Side-chain swaps in a nanobody against a molybdopterin synthase sulfur carrier subunit

The starting design was a 116-residue nanobody, modelled with its three CDR loops and part of its framework against the molybdopterin synthase sulfur carrier subunit from Bacteroidota. Binding effects were judged by computer, and all structures and outcomes are predictions, not measurements.

Target sequence: MIIKVLLFGVLAEKAGKEELKIENISSLDELNKHINDKYPSFKNIQFRFSVNRILISGNKKLKEGDEVAMLPPFAGG

Starting nanobody: EVQLVESGGGLVQAGGSLRLFCAASGFTVSSYWMAWLRQAPGKRREWVALILKSGILFYADSVKDRFTISRDNAKNTVSLQMNSLKPEDTAIYFCARISNDYIDLWGQGTQVTVSS

Here is the predicted structure of the unmutated complex.
């Protein structure tokens, strides 16, 4: 199972690309662990997940064809 | 000089609709990520909707299929169409500009009150 992950903002800049394709991930918790392990340049950067353009708080099970995005948080005052 | 001004708030019955407008001055709305957020009394400010420079849209789960963010480049405005309003949607609604992953400009907000 391949998950497409869109990167926005500083995450895209740090990665040098706007998209990741990640295999063998079935949940946002698994994806988050994979990102932390494989992309140390993202360490200390806050971000939020969306699945299919809906912002998600917490875990969500992923299925083939889901579009995940990693968006910067709103750090507004 | 650079500012956002929200309008269109008011009192509305549950199940009703309302359209908010955000007028920008001093910059072009299509050159930034733009968002609507809201804050109910005693609650933390929460995301409602986001429109990217590219036109890609994101929504909070709580407003999915009920609210629509849009942008009018000719009028330099961002709008929020709110349908099927619930008392839980009662809040001050803020328009925001996002630059470099931060909100760097807020409007003063417009009150939306949904009565049962």
């Amino acid at each position: 199972m391949i998950i497409k992950v869109l990167l926005f903002g500083v995450l895209a800049e740090k990665a040098g690309k706007e998209e990741l394709k990640i295999e063998n991930i079935s949940s946002l918790d698994e994806l988050n662990k994979h990102i932390n392990d494989k992309y140390p340049s993202f360490k200390n950067i806050q971000f939020r997940f969306s699945v299919n353009r809906i912002l998600i708080s917490g875990n969500k099970k992923l299925k083939e064809g889901d579009e995940v995005a990693m968006l910067p948080p709103f750090a507004g005052g | 000089e650079v500012q956002l001004v929200e309008s269109g708030g008011g009192l509305v019955q549950a199940g009703g609709s309302l359209r908010l407008f955000c007028a920008a001055s001093g910059f072009t709305v299509s050159s930034y990520w733009m968002a609507w957020l809201r804050q109910a009394p005693g609650k933390r400010r929460e995301w409602v909707a986001l429109i990217l420079k590219s036109g890609i849209l994101f929504y909070a789960d709580s407003v999915k299929d009920r609210f629509t963010i849009s942008r009018d480049n000719a009028k330099n405005t961002v709008s929020l169409q709110m349908n099927s309003l619930k008392p839980e949607d009662t809040a001050i609604y803020f328009c925001a500009r996002i630059s470099n992953d931060y909100i760097d400009l807020w409007g003063q907000g417009t009150q939306v009150t949904v009565s049962s």

Numbering is sequential along each chain, not by an antibody scheme. Binder W33, L52 and F58 gathered around target F8, while binder W47, L50, I98 and I103 surrounded target F74. Binder I56 lay against target R53, and the backbone of binder Y59 hydrogen-bonded to that of target R53 and L55. Binder D101 touched target G9 and P72 and hydrogen-bonded to the backbone of target V10. Each design below carried one or two swaps in the binder and was compared with the baseline, the best design up to that point.

The first design combined W33S and I103A, and the verdict was a predicted loss. In CDR1, W33 had covered target F8, L71 and P72, and in CDR3, I103 had rested on target F74. The variant could not be placed reliably, so its contacts were unknown. Shrinking both side chains probably removed useful nonpolar surface, and the starting design remained the baseline.

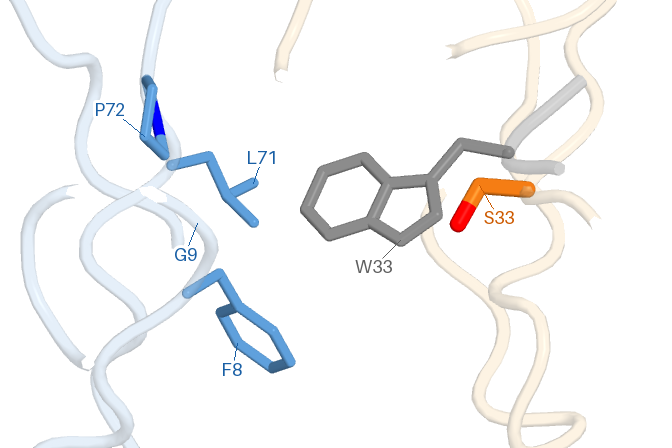
W33S is shown with target F8, G9, L71 and P72, with the old side chain gray, the new one orange and target residues blue. These views use one predicted model apiece and draw its polar contacts as dashes; the text goes by what most predictions agree on, which may be fewer bonds.

For L57Q with Y102R, the binding outlook was likely positive. Position 57 in CDR2 only grazed target R53, as either leucine or glutamine. In CDR3, Y102 had brushed target A75, whereas arginine made no lasting contact. These marginal contacts did not explain the gain, and neither swap was tested alone. Both entered the baseline.

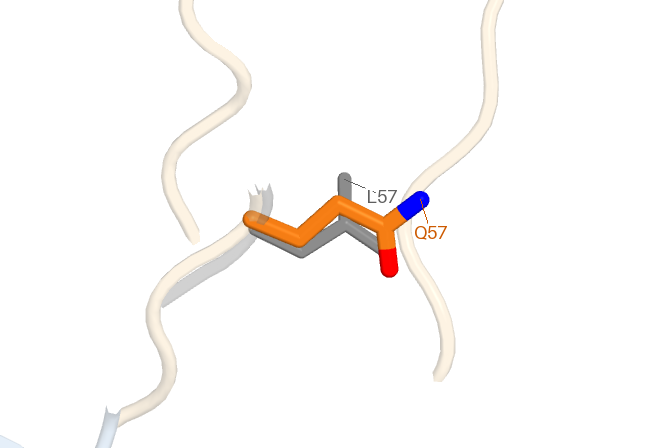
L57Q is shown, with no target residue close enough to be drawn.

It appeared that Q57I with I98V left predicted affinity higher. Isoleucine at 57 stayed at the fringe of target R53, and valine at 98 in CDR3 kept the contact with target F74 despite being one carbon smaller. The contacts gave no clear reason for the improvement. The baseline now carried I57, V98 and R102.

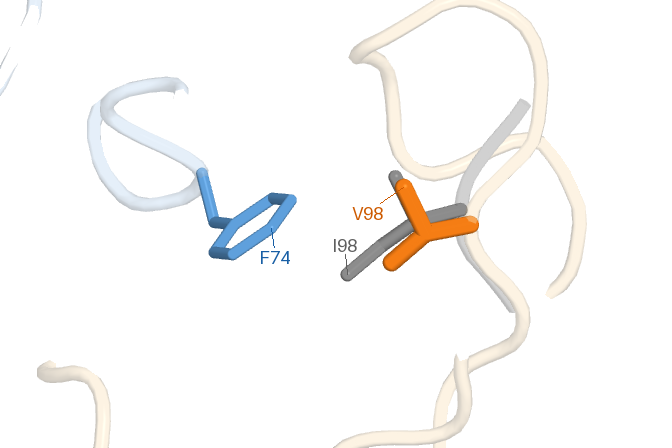
I98V is shown with target F74.

I57L and D101F were assessed together, and the verdict was a large predicted loss. Position 57 still hardly reached target R53. Phenylalanine at 101 spread over target F8, V10, L11, L71 and P72, but gave up the contact with target G9 and the hydrogen bond to the V10 backbone. The wider nonpolar contact may have been a poor trade for that bond, although the second swap left the cause uncertain. Neither was kept.

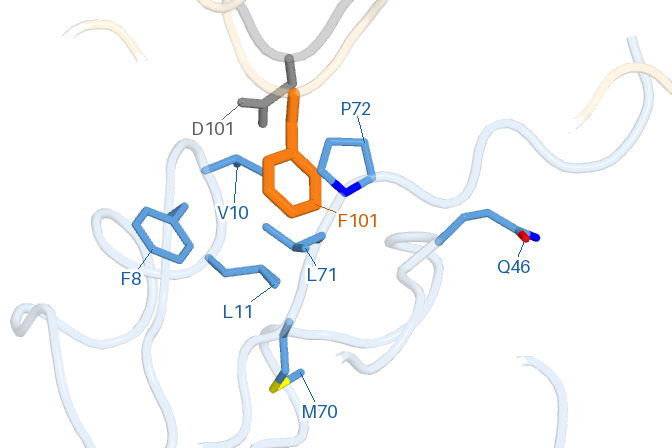
D101F is shown with target F8, V10, L11, Q46, M70, L71 and P72.

The binding outlook for F58Y with V98S was likely negative, by a wide margin. Tyrosine at 58 in CDR2 retained target S50, R53, A69 and L71 but lost F8. Serine at 98 still touched target F74, which binder A35 now also reached. Each swap brought a hydroxyl group to a largely nonpolar surface, where burying it could have been costly. The baseline was unchanged.

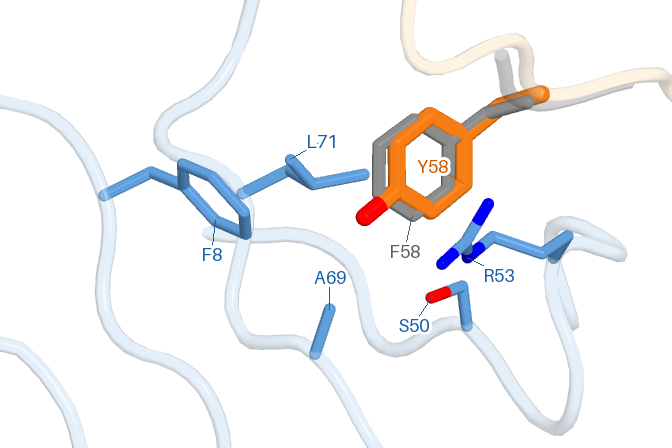
F58Y is shown with target F8, S50, R53, A69 and L71.

Y59W with V98G seemed to leave predicted affinity much lower. Tryptophan at 59 in CDR2 preserved the backbone hydrogen bonds to target R53 and L55 and added contact with I54. Glycine at 98, lacking a side chain, no longer held target F74. The binder also shifted, and its W33 came away from target F8 and P72. That disruption plausibly outweighed the added contact, and both swaps were dropped.

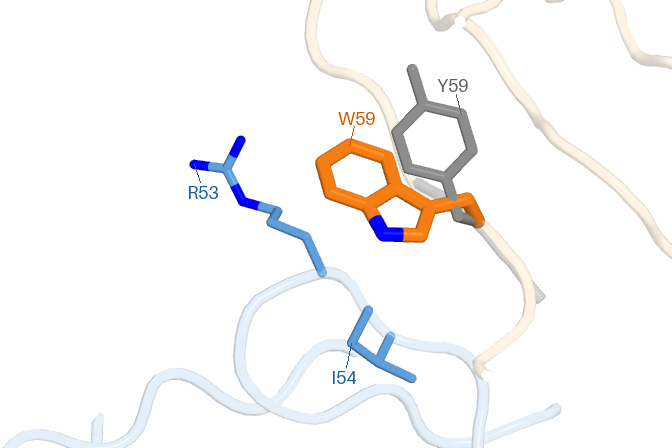
Y59W is shown with target R53 and I54.

I103F was assessed alone, and the verdict was a predicted loss. Phenylalanine lay against target F74, as isoleucine had. Two aromatic rings can pack well together, but this one gained no new partner and may have fitted less neatly than the branched aliphatic side chain. I103 was retained.

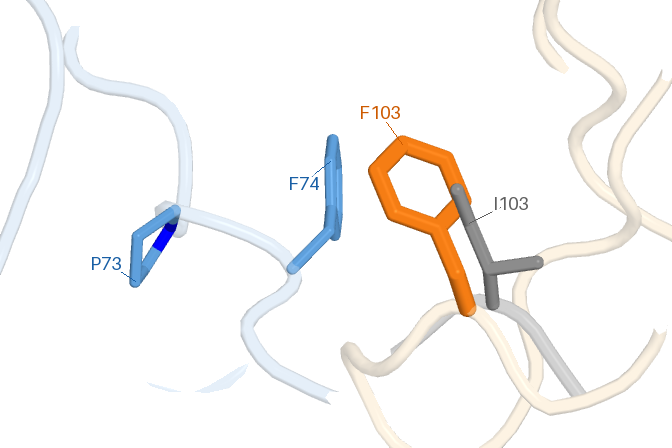
I103F is shown with target P73 and F74.

For I56T with D101N, the binding outlook was likely to be strongly negative. No dependable binding arrangement emerged. Threonine offered less nonpolar surface than the CDR2 isoleucine that had leaned on target R53. Asparagine kept the size of aspartate but not its charge, which might have weakened the hydrogen bond to the target V10 backbone. The effects could not be separated, and neither swap was adopted.

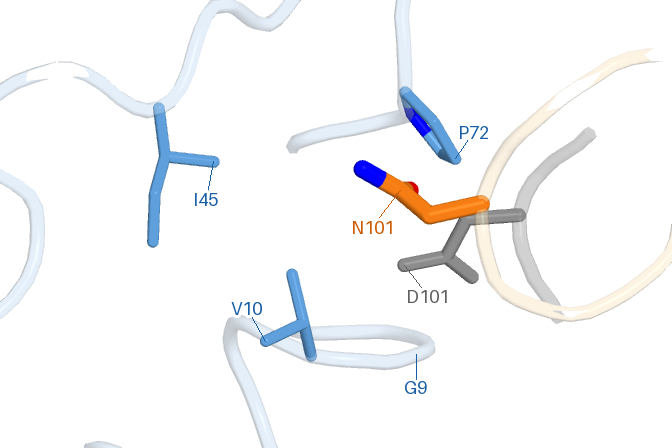
D101N is shown with target G9, V10, I45 and P72.

L52F with D101N appeared to leave predicted affinity far lower. L52 in CDR2 had packed against target F8, where a larger ring might have crowded its neighbours, but the variant's position was too uncertain to tell. D101N had now featured in two large losses, which cast suspicion on it without isolating it. The baseline stood.

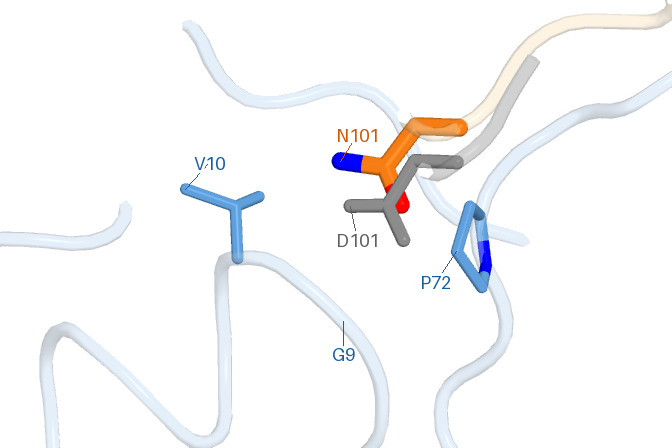
D101N is shown with target G9, V10 and P72.

L50R and I56S were assessed as a pair, and the verdict was a large predicted loss. In CDR2, L50 had contacted target F74 and I56 had contacted target R53. The variant found no reliable placement. A charge in the nonpolar cluster around target F74 would probably be unfavorable, and serine would cover little of R53. Both swaps were discarded.

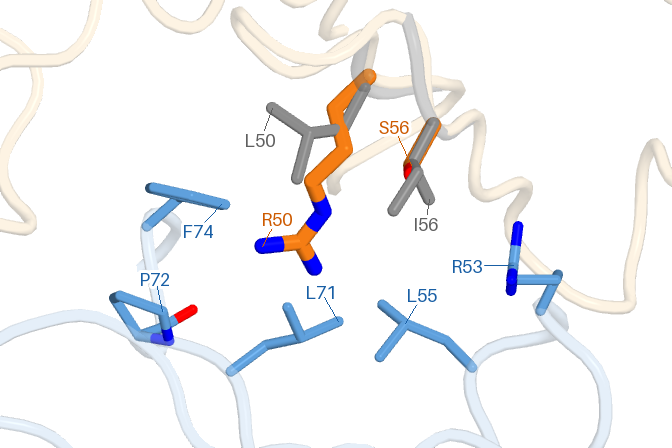
L50R and I56S are shown laid onto the earlier design's pose, with target R53, L55, L71, P72 and F74.

The binding outlook for I57L with V98I was likely negative. Both swaps restored starting residues, while R102 stayed in place. Position 57 again skimmed target R53 and position 98 again met target F74, so any advantage lay in details that the contacts did not reveal. The result agreed with the earlier gain from I57 and V98 together, and that pair was retained.

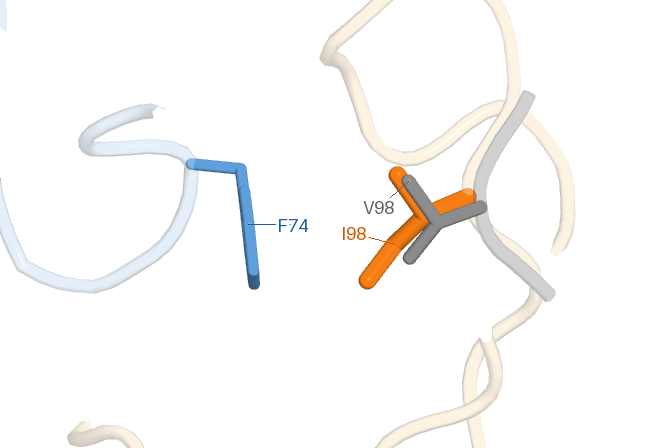
V98I is shown with target F74.

It seemed that W33L with D101Y left predicted affinity much lower. In this baseline, W33 spanned target F8, P72 and F74, a reach that leucine was unlikely to match. Tyrosine put a bulky ring in place of the small carboxylate that bonded to the target V10 backbone. The modelled complex was too uncertain to show which mattered more, and neither swap was carried forward.

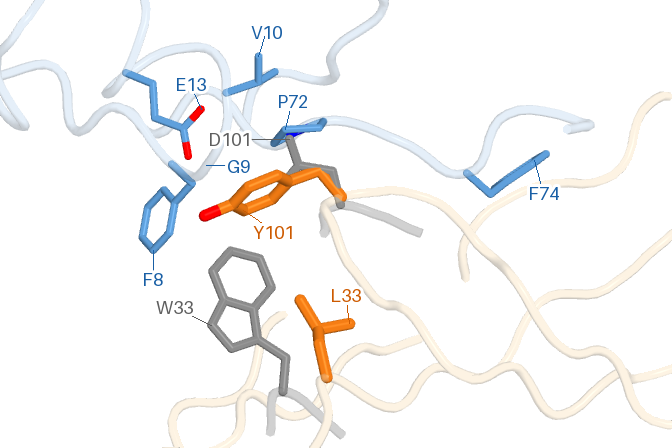
D101Y and W33L are shown with target F8, G9, V10, E13, P72 and F74.

L50F and Y59R were assessed together, and the verdict was a predicted loss. Phenylalanine at 50 kept target F74 and added L55 and L71, and binder W33 also gained target L71. Arginine at 59 maintained the bonds to target R53 and L55, as expected of bonds made by the backbone. The extra contacts did not account for the loss, though a crowded ring or a positive charge near target R53 could have contributed. The baseline stayed as it was.

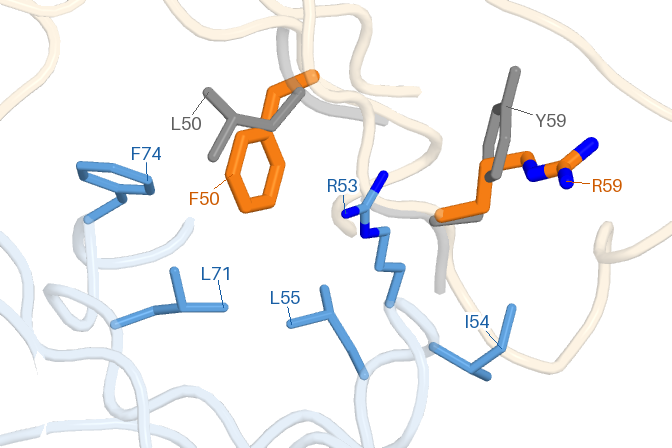
Y59R and L50F are shown with target R53, I54, L55, L71 and F74.

For W33Y alone, the binding outlook was likely to be strongly negative. Tyrosine held on to target P72 but lost both F8 and F74. An aromatic ring was evidently not enough, and the broader double ring of tryptophan seemed necessary to bridge the two target phenylalanines. W33 was retained.

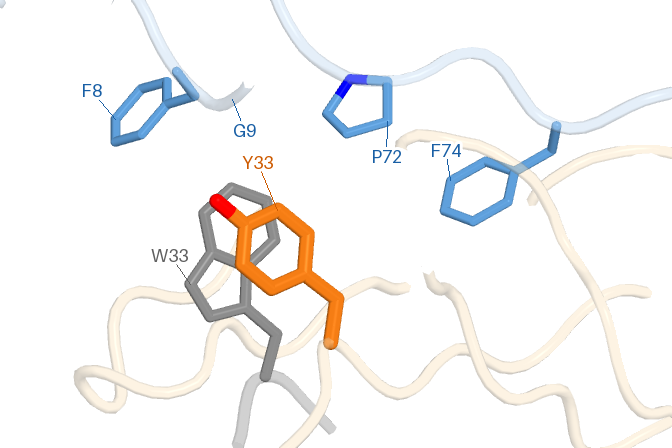
W33Y is shown with target F8, G9, P72 and F74.

Y59I with D101I appeared to leave predicted affinity far lower. The variant had no trustworthy placement on the target. Isoleucine at 59 could in principle still make the backbone bonds to target R53 and L55, whereas the isoleucine side chain at 101 could not hydrogen-bond to target V10. This made position 101 the likelier cause, and both swaps were set aside.

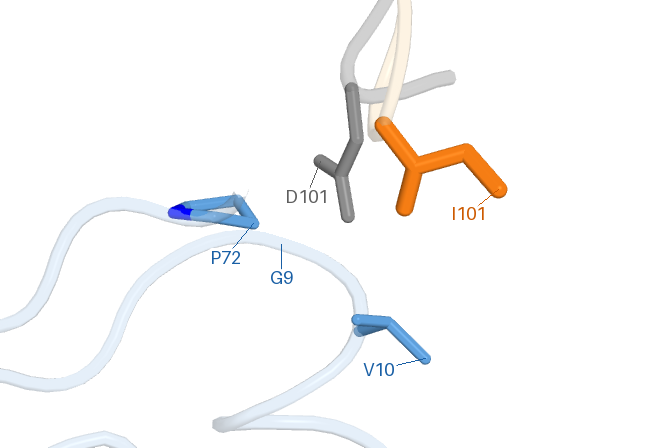
D101I is shown with target G9, V10 and P72.

D101M was assessed alone, and the verdict was a large predicted loss. Methionine touched target L11, L71 and P72 but lost G9 and the hydrogen bond to V10. Elsewhere, binder W33 gained target L71 and binder F58 lost target F8. This isolated swap supported the inference that aspartate served as a polar anchor, probably by accepting a bond from a backbone amide, and that nonpolar packing could not replace it. D101 was kept.

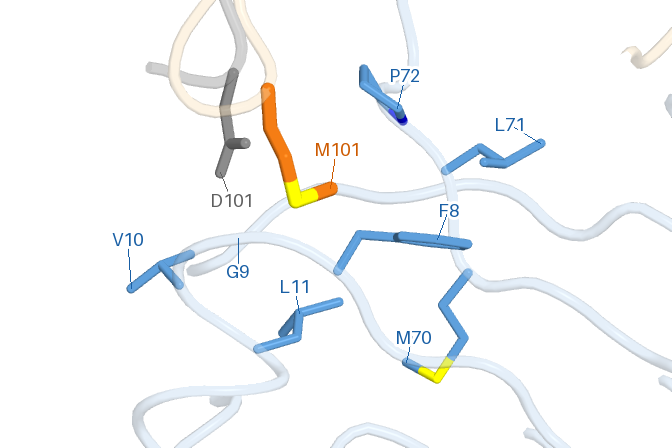
D101M is shown with target F8, G9, V10, L11, M70, L71 and P72.

For I56M alone, the binding outlook was likely positive. Isoleucine had touched only target R53, while methionine kept that contact and extended to target L6 and F8. Its longer, flexible side chain apparently enlarged the nonpolar patch without displacing the other contacts. M56 entered the baseline.

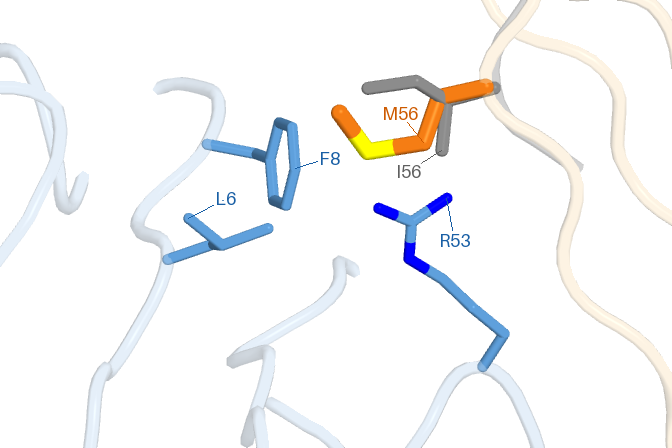
I56M is shown with target L6, F8 and R53.

This design was the best overall, differing from the start by I56M, L57I, I98V and Y102R. Its predicted binding was far better than that of the starting design, and its interface was modelled with confidence.

Final nanobody: EVQLVESGGGLVQAGGSLRLFCAASGFTVSSYWMAWLRQAPGKRREWVALILKSGMIFYADSVKDRFTISRDNAKNTVSLQMNSLKPEDTAIYFCARVSNDRIDLWGQGTQVTVSS

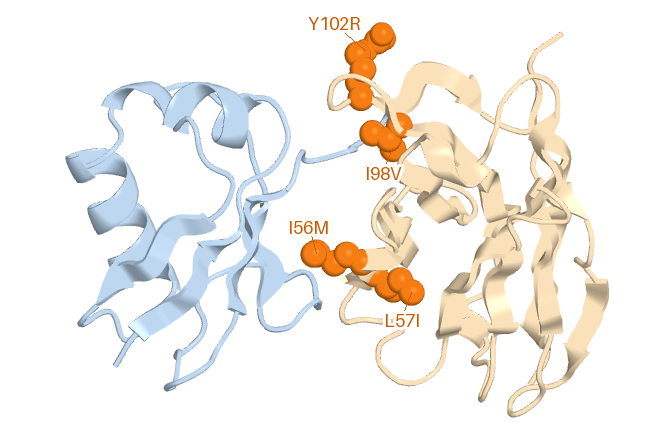
The whole final complex is shown with the target pale blue, the binder pale orange and side chains that differ from the start as orange spheres.

The predictions favored a binder that enclosed target F8 and F74 with well-fitted nonpolar side chains. Tryptophan at binder position 33 bridged the two, with L52, F58 and a long, flexible M56 on the F8 side and W47, L50, V98 and I103 on the F74 side. Polar anchoring came from aspartate at binder 101, bonded to the target V10 backbone, and from the backbone of binder Y59, paired with target R53 and L55. Binder D61 and K64 flanked target I54. Binder I57 and R102 were peripheral, and their individual value was unresolved.

The predictions most clearly disfavored tyrosine at binder 33, methionine at 101 and, less severely, phenylalanine at 103. Every design that replaced W33 or D101 fared worse. So did those with polar or very small residues at binder 50, 56, 58 or 98, though only paired swaps tested these. Added contact was favored when it preserved the existing packing and hydrogen bonds, as with M56, but was no guarantee of better predicted binding.